The target was a bacterial HEPN domain-containing protein.

Target sequence: MGKVVEIKEMSELPAEELKSILRQGSILRLPYLEGRLLQARELVKRFEEKYKTTLDNLKSQGLPEDVGYEMHEDFIEWEYWDDVLRETEKAVRAIKALLEKVEGTVGIH

Starting binder sequence: MEEKEIIQAYTAQNGFAEYKIKRILEESGLSKEKQEFYSLIAVIIAGYFFFKVVEEAVKEGLSLEELEKNLEEVANQFLEAFKKFLEKQ

All structures and changes in binding were computed, and none was checked by experiment.

According to the prediction, I44M made the binder far worse at holding the target. Ile44, in the binder's second helix, had rested against target Leu22, Gly25 and Ile95, whereas methionine yielded no reliable bound arrangement. A longer, more flexible side chain may have fitted poorly between these helical residues.

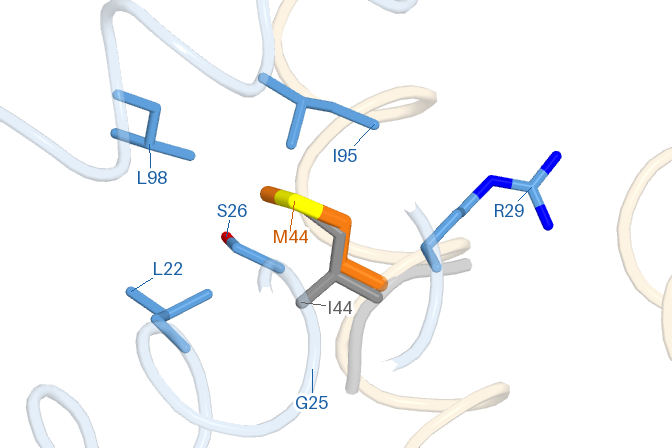
I44M beside target Leu22, Gly25 and Ile95, with the old side chain gray, the new one orange and target residues blue. These views use one predicted model apiece and draw its polar contacts as dashes; the description keeps to bonds found in a majority of the models.

For E60I, the computed result was that binding held steady, and the parent was kept. Binder Glu60 had only grazed target Lys3, and isoleucine made no lasting contact, suggesting a peripheral position.

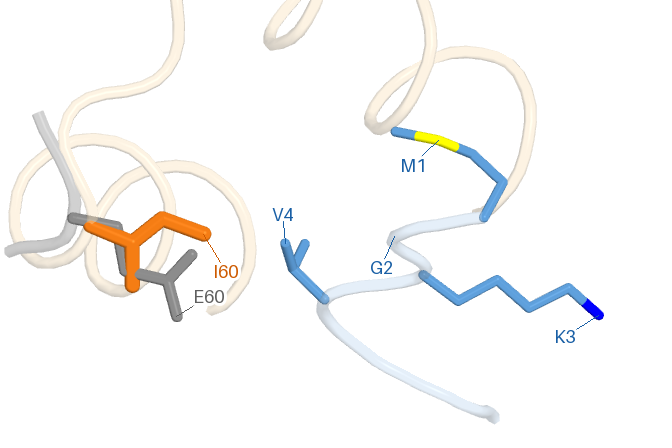
E60I with target Lys3 and Val4.

With F51Y/K84Y, the binder was predicted to bind more loosely. Tyr51 met target Leu28 as phenylalanine had, and Tyr84, in the third helix, lay against target Glu9, which lysine had scarcely reached. Binder Ile45, however, lost target Met10. Neither mutation could be blamed individually.

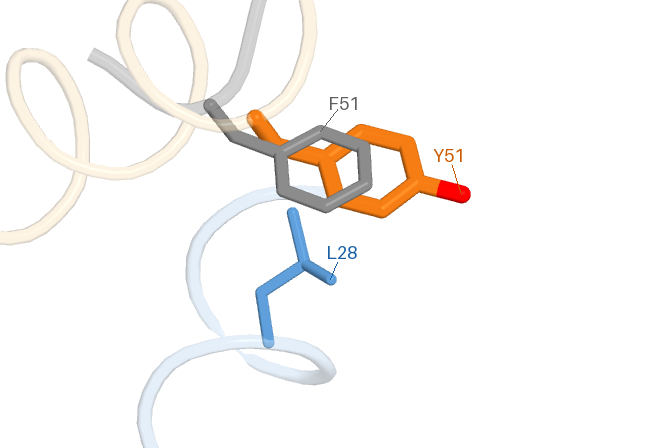
F51Y with target Leu28.

The prediction for F49M was a much poorer hold on the target. Binder Phe49 had covered Val5 and Ile7 in the target's N-terminal loop, and with methionine the complex could not be modelled reliably. These nonpolar residues probably needed the broad face of a ring.

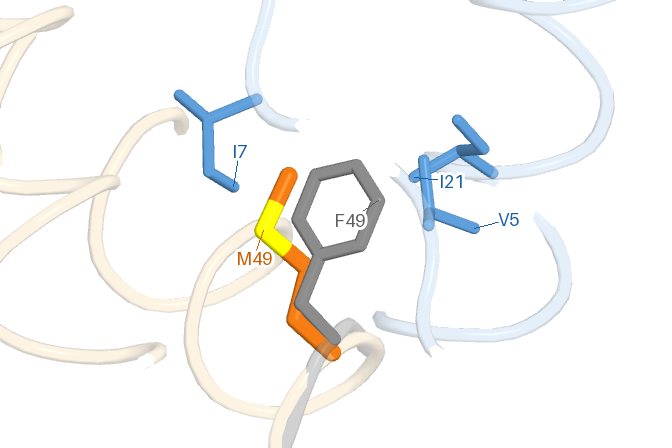
F49M with target Val5, Ile7 and Ile21.

For F49Y, the computed outcome was improved binding, and this variant became the parent. Tyrosine preserved the ring and its contacts with target Val5 and Ile7. The contacts did not reveal why the added hydroxyl helped.

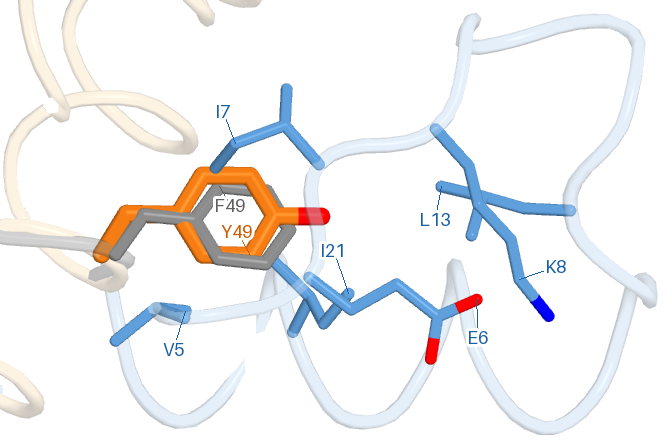
F49Y with target Val5, Ile7 and neighboring residues.

Once Y19K/G61D/F85S was introduced, the binder was expected to bind less tightly. Binder positions 19 and 61 made no persistent target contact before or after. Phe85 had lain against target Met10 and Ser11, whereas serine hydrogen-bonded to the Met10 backbone. Lost nonpolar burial was a plausible cause, though it was not isolated.

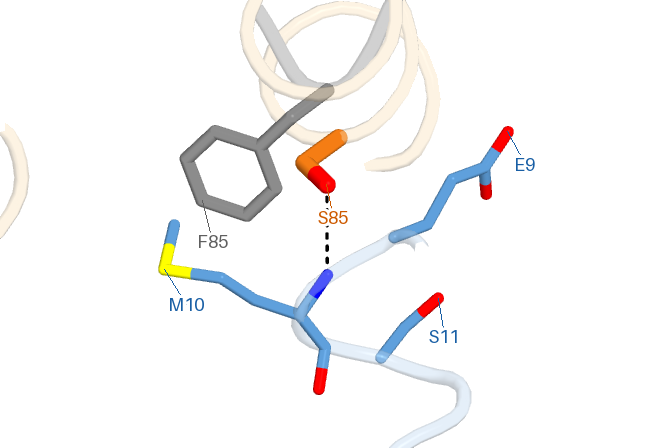
F85S with target Glu9, Met10 and Ser11.

According to the prediction, Y48S/V53I/Q77E left the binder far worse at holding the target. Binder Tyr48 had leaned on target Ile21 and Gln24, which serine only brushed. Ile53 reached target Val4 as well as Val5, and Glu77 added a salt bridge to target Lys3 while staying against Ile7. These gains may have been outweighed by the space vacated at position 48.

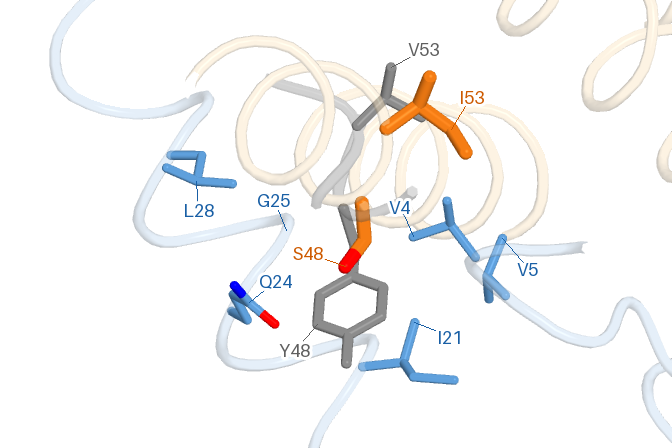
Y48S and V53I with target Val4, Val5, Ile21 and Gln24.

For I41N/E73D, modelled binding deteriorated. Binder Asn41 still met target Leu22, but offered a polar amide where isoleucine had offered hydrocarbon, and Asp73 gave up a marginal contact with target Val4. Binder Ile45 and Phe78 also lost target Met10 and Ile7, respectively, suggesting disturbed hydrophobic packing.

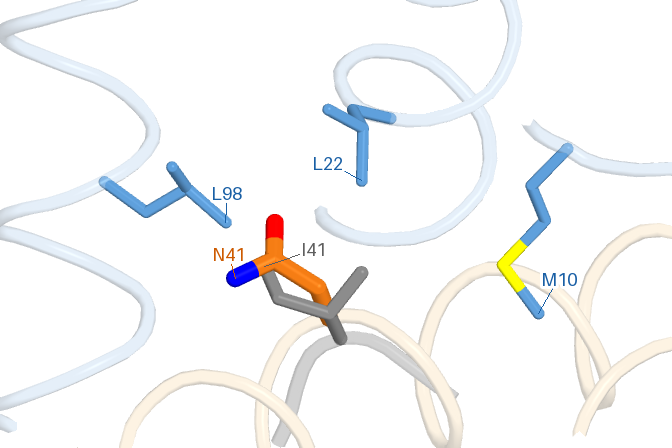
I41N with target Met10, Leu22 and Leu98.

With I44H in place, the binder was predicted to bind far more loosely. The isoleucine's contacts with target Leu22 and Gly25 gave way to no dependable complex. As with methionine, shape was a likely problem, here compounded by polarity.

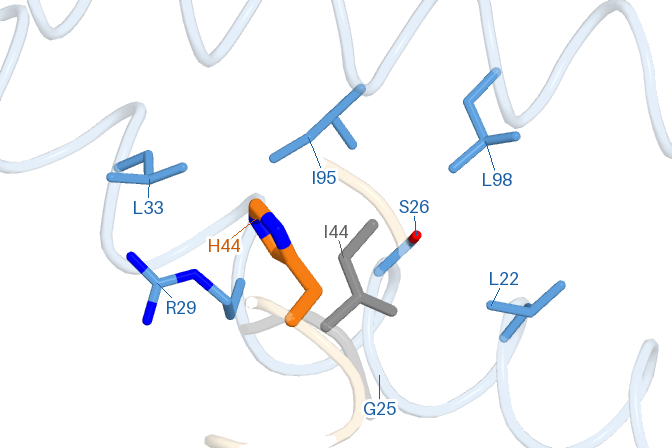
I44H with target Leu22, Gly25 and Ile95.

The prediction for I45N/F51D was a greatly weakened hold on the target. Binder Ile45 had nestled among target Met10, Ile21 and Leu22, and Phe51 against Leu28, but the variant had no reliable placement. Burying an amide or a carboxylate against nonpolar residues costs hydration, so either mutation could have been responsible.

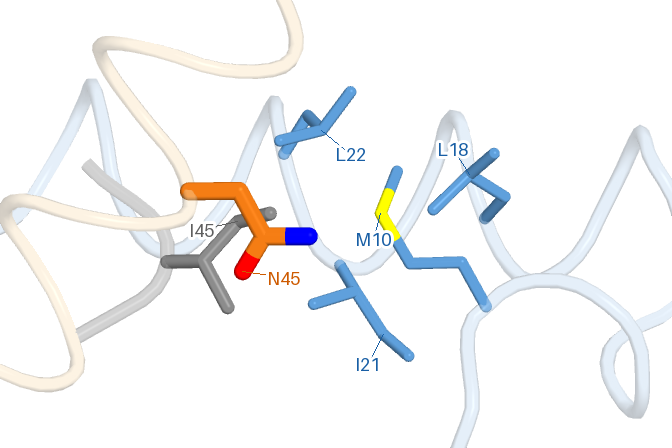
I45N with target Met10, Ile21 and Leu22.

For E36W/V43Q, computed binding improved, and both mutations passed into the parent. Binder position 36 exchanged a salt bridge with target Lys90 for packing against Lys90 and Ala94, where an indole could cover the lysine's hydrocarbon stem and the small alanine. Gln43 kept valine's contact with target Arg29 and added a hydrogen bond to it, while binder Leu40 shifted from target Ala94 to Ala91. The benefit could not be divided between the mutations.

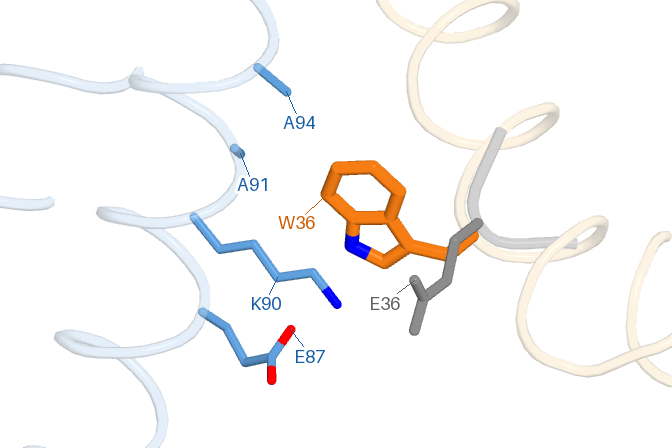
E36W with target Lys90, Ala91 and Ala94.

Carrying N14D/I44V/F51L, the binder was expected to bind much less tightly. In its first helix, position 14 traded contact with target Tyr32 for a salt bridge to Arg29. Val44 retained target Leu22 and Gly25 but fell short of Ile95, and Leu51 still met Leu28. Underfilling at position 44 would fit its earlier sensitivity, although the other mutations may have contributed.

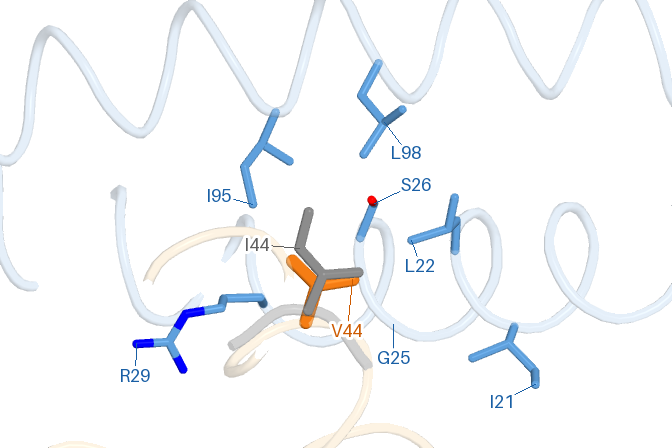
I44V with target Leu22, Gly25 and Ile95.

According to the prediction, R23K/Q43V/V58I made the binder no better or worse at holding the target, so the parent stood. Binder positions 23 and 58 remained without stable target contacts. Val43 stayed against target Arg29 without the hydrogen bond, hinting that this bond mattered little and that Trp36 had supplied the earlier gain.

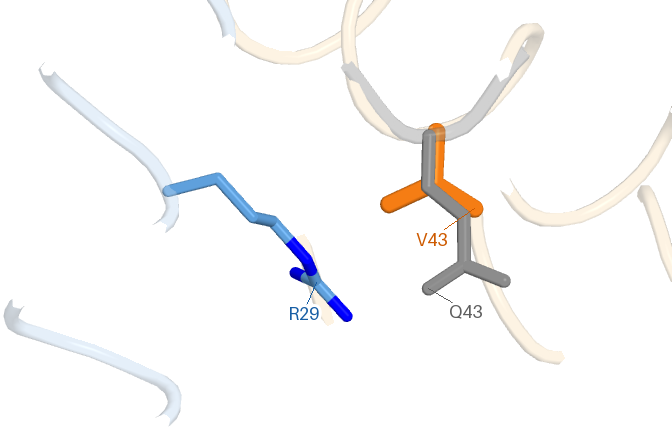
Q43V with target Arg29.

For N14V/Q43N/A81L, modelled binding improved, making this variant the parent. Binder Val14 presented a nonpolar surface to target Tyr32 in place of asparagine, and Asn43 touched Arg29 without glutamine's hydrogen bond. Leu81 extended beyond alanine's contact with target Glu9 to reach Ile7. Binder Glu18 also gained a hydrogen bond to Tyr32, and Lys52 and Val53 met target Val5, although Lys88 lost some contacts. Greater hydrophobic coverage was a reasonable explanation for the joint effect.

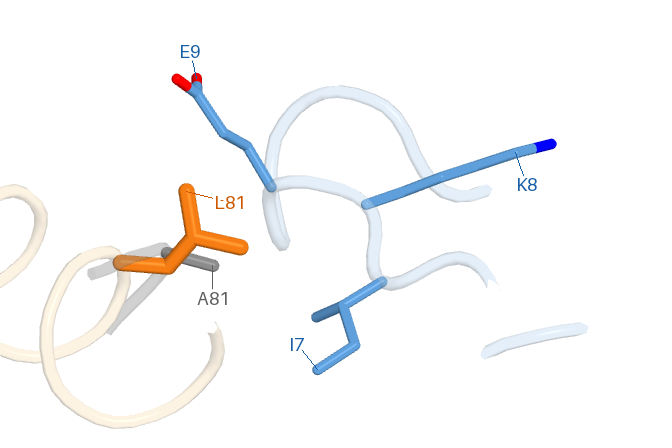
A81L with target Ile7, Lys8 and Glu9.

With Y48E, the binder was predicted to bind about as before, and the tyrosine was retained. Glutamate still lay against target Ile21 and Gln24, presumably through its methylene groups. Considered alongside the serine variant, this suggested that reach mattered more than aromaticity here.

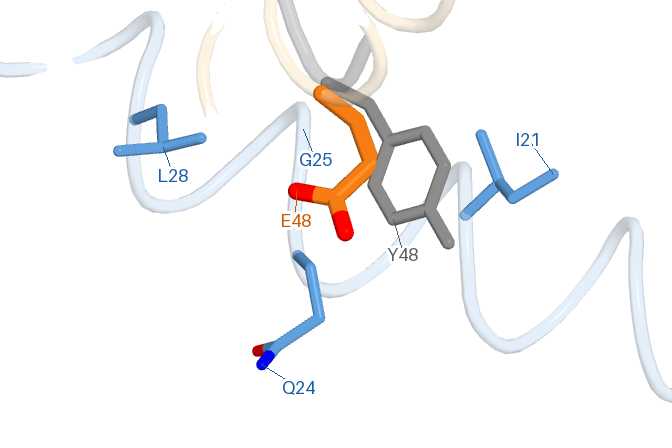
Y48E with target Ile21, Gln24 and Leu28.

The prediction for N43Q/K52R was an essentially unchanged hold on the target, and neither mutation was kept. Gln43 restored the hydrogen bond to target Arg29, and Arg52 met Val5 as lysine had. Elsewhere, binder Thr11 lost its contact with target Tyr32 and Glu18 its hydrogen bond to that residue, possibly offsetting any benefit.

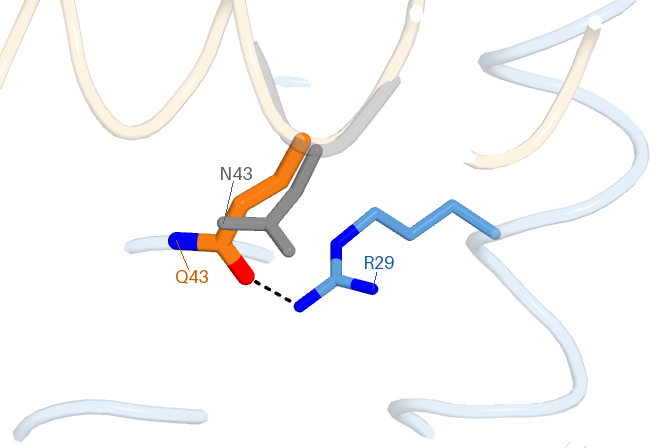
N43Q with target Arg29.

For Y10F, computed binding held steady, and the parent was unchanged. Binder Tyr10 had only skimmed target Leu28 and phenylalanine made no consistent contact, so the hydroxyl appeared dispensable.

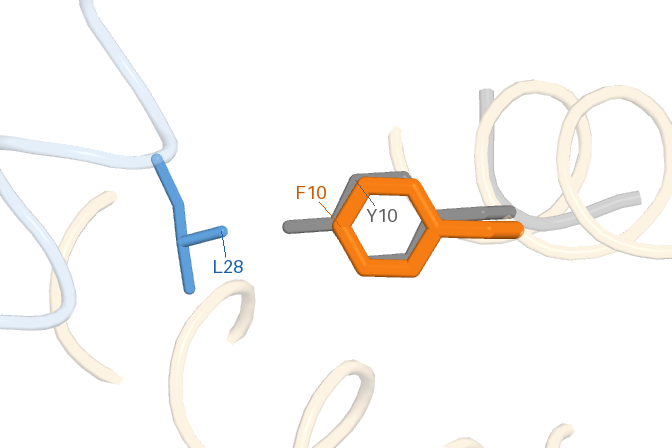
Y10F with target Leu28.

The best design overall carried N14V/E36W/V43N/F49Y/A81L. It was predicted to bind far better than the starting binder, with a confidently modelled interface.

Final binder sequence: MEEKEIIQAYTAQVGFAEYKIKRILEESGLSKEKQWFYSLIANIIAGYYFFKVVEEAVKEGLSLEELEKNLEEVANQFLELFKKFLEKQ

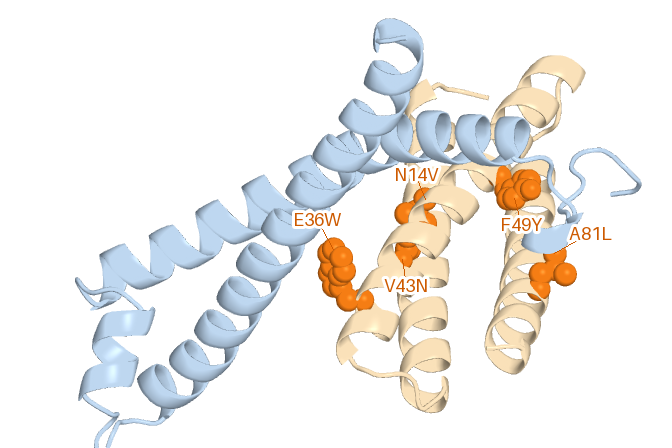
The final complex, with the target pale blue, the binder pale orange and side chains that differ from the start shown as orange spheres.

Overall, the predictions favored close hydrophobic packing along the binder's second helix. Isoleucine suited position 44, against target Leu22, Gly25, Ser26 and Ile95, and an aromatic ring, preferably tyrosine, suited position 49, beside target Ile7. Evidence from combined mutations supported keeping Ile41, Ile45, Phe51 and Phe85 on the target's nonpolar surface, and a side chain at position 48 long enough to reach Ile21 and Gln24. Around this core, the favored design placed Trp36 over target Lys90 and Ala94, Val14 against Tyr32 and Leu81 against Ile7, while retaining salt bridges from Glu18 to target Arg29 and Arg36 and from Lys88 to target Glu9. Position 43 appeared to accept valine, asparagine or glutamine. The predictions argued against reshaping Ile44, removing the ring at position 49, or putting small polar residues on the hydrophobic patches, and variants that did so were not rescued by new salt bridges or hydrogen bonds.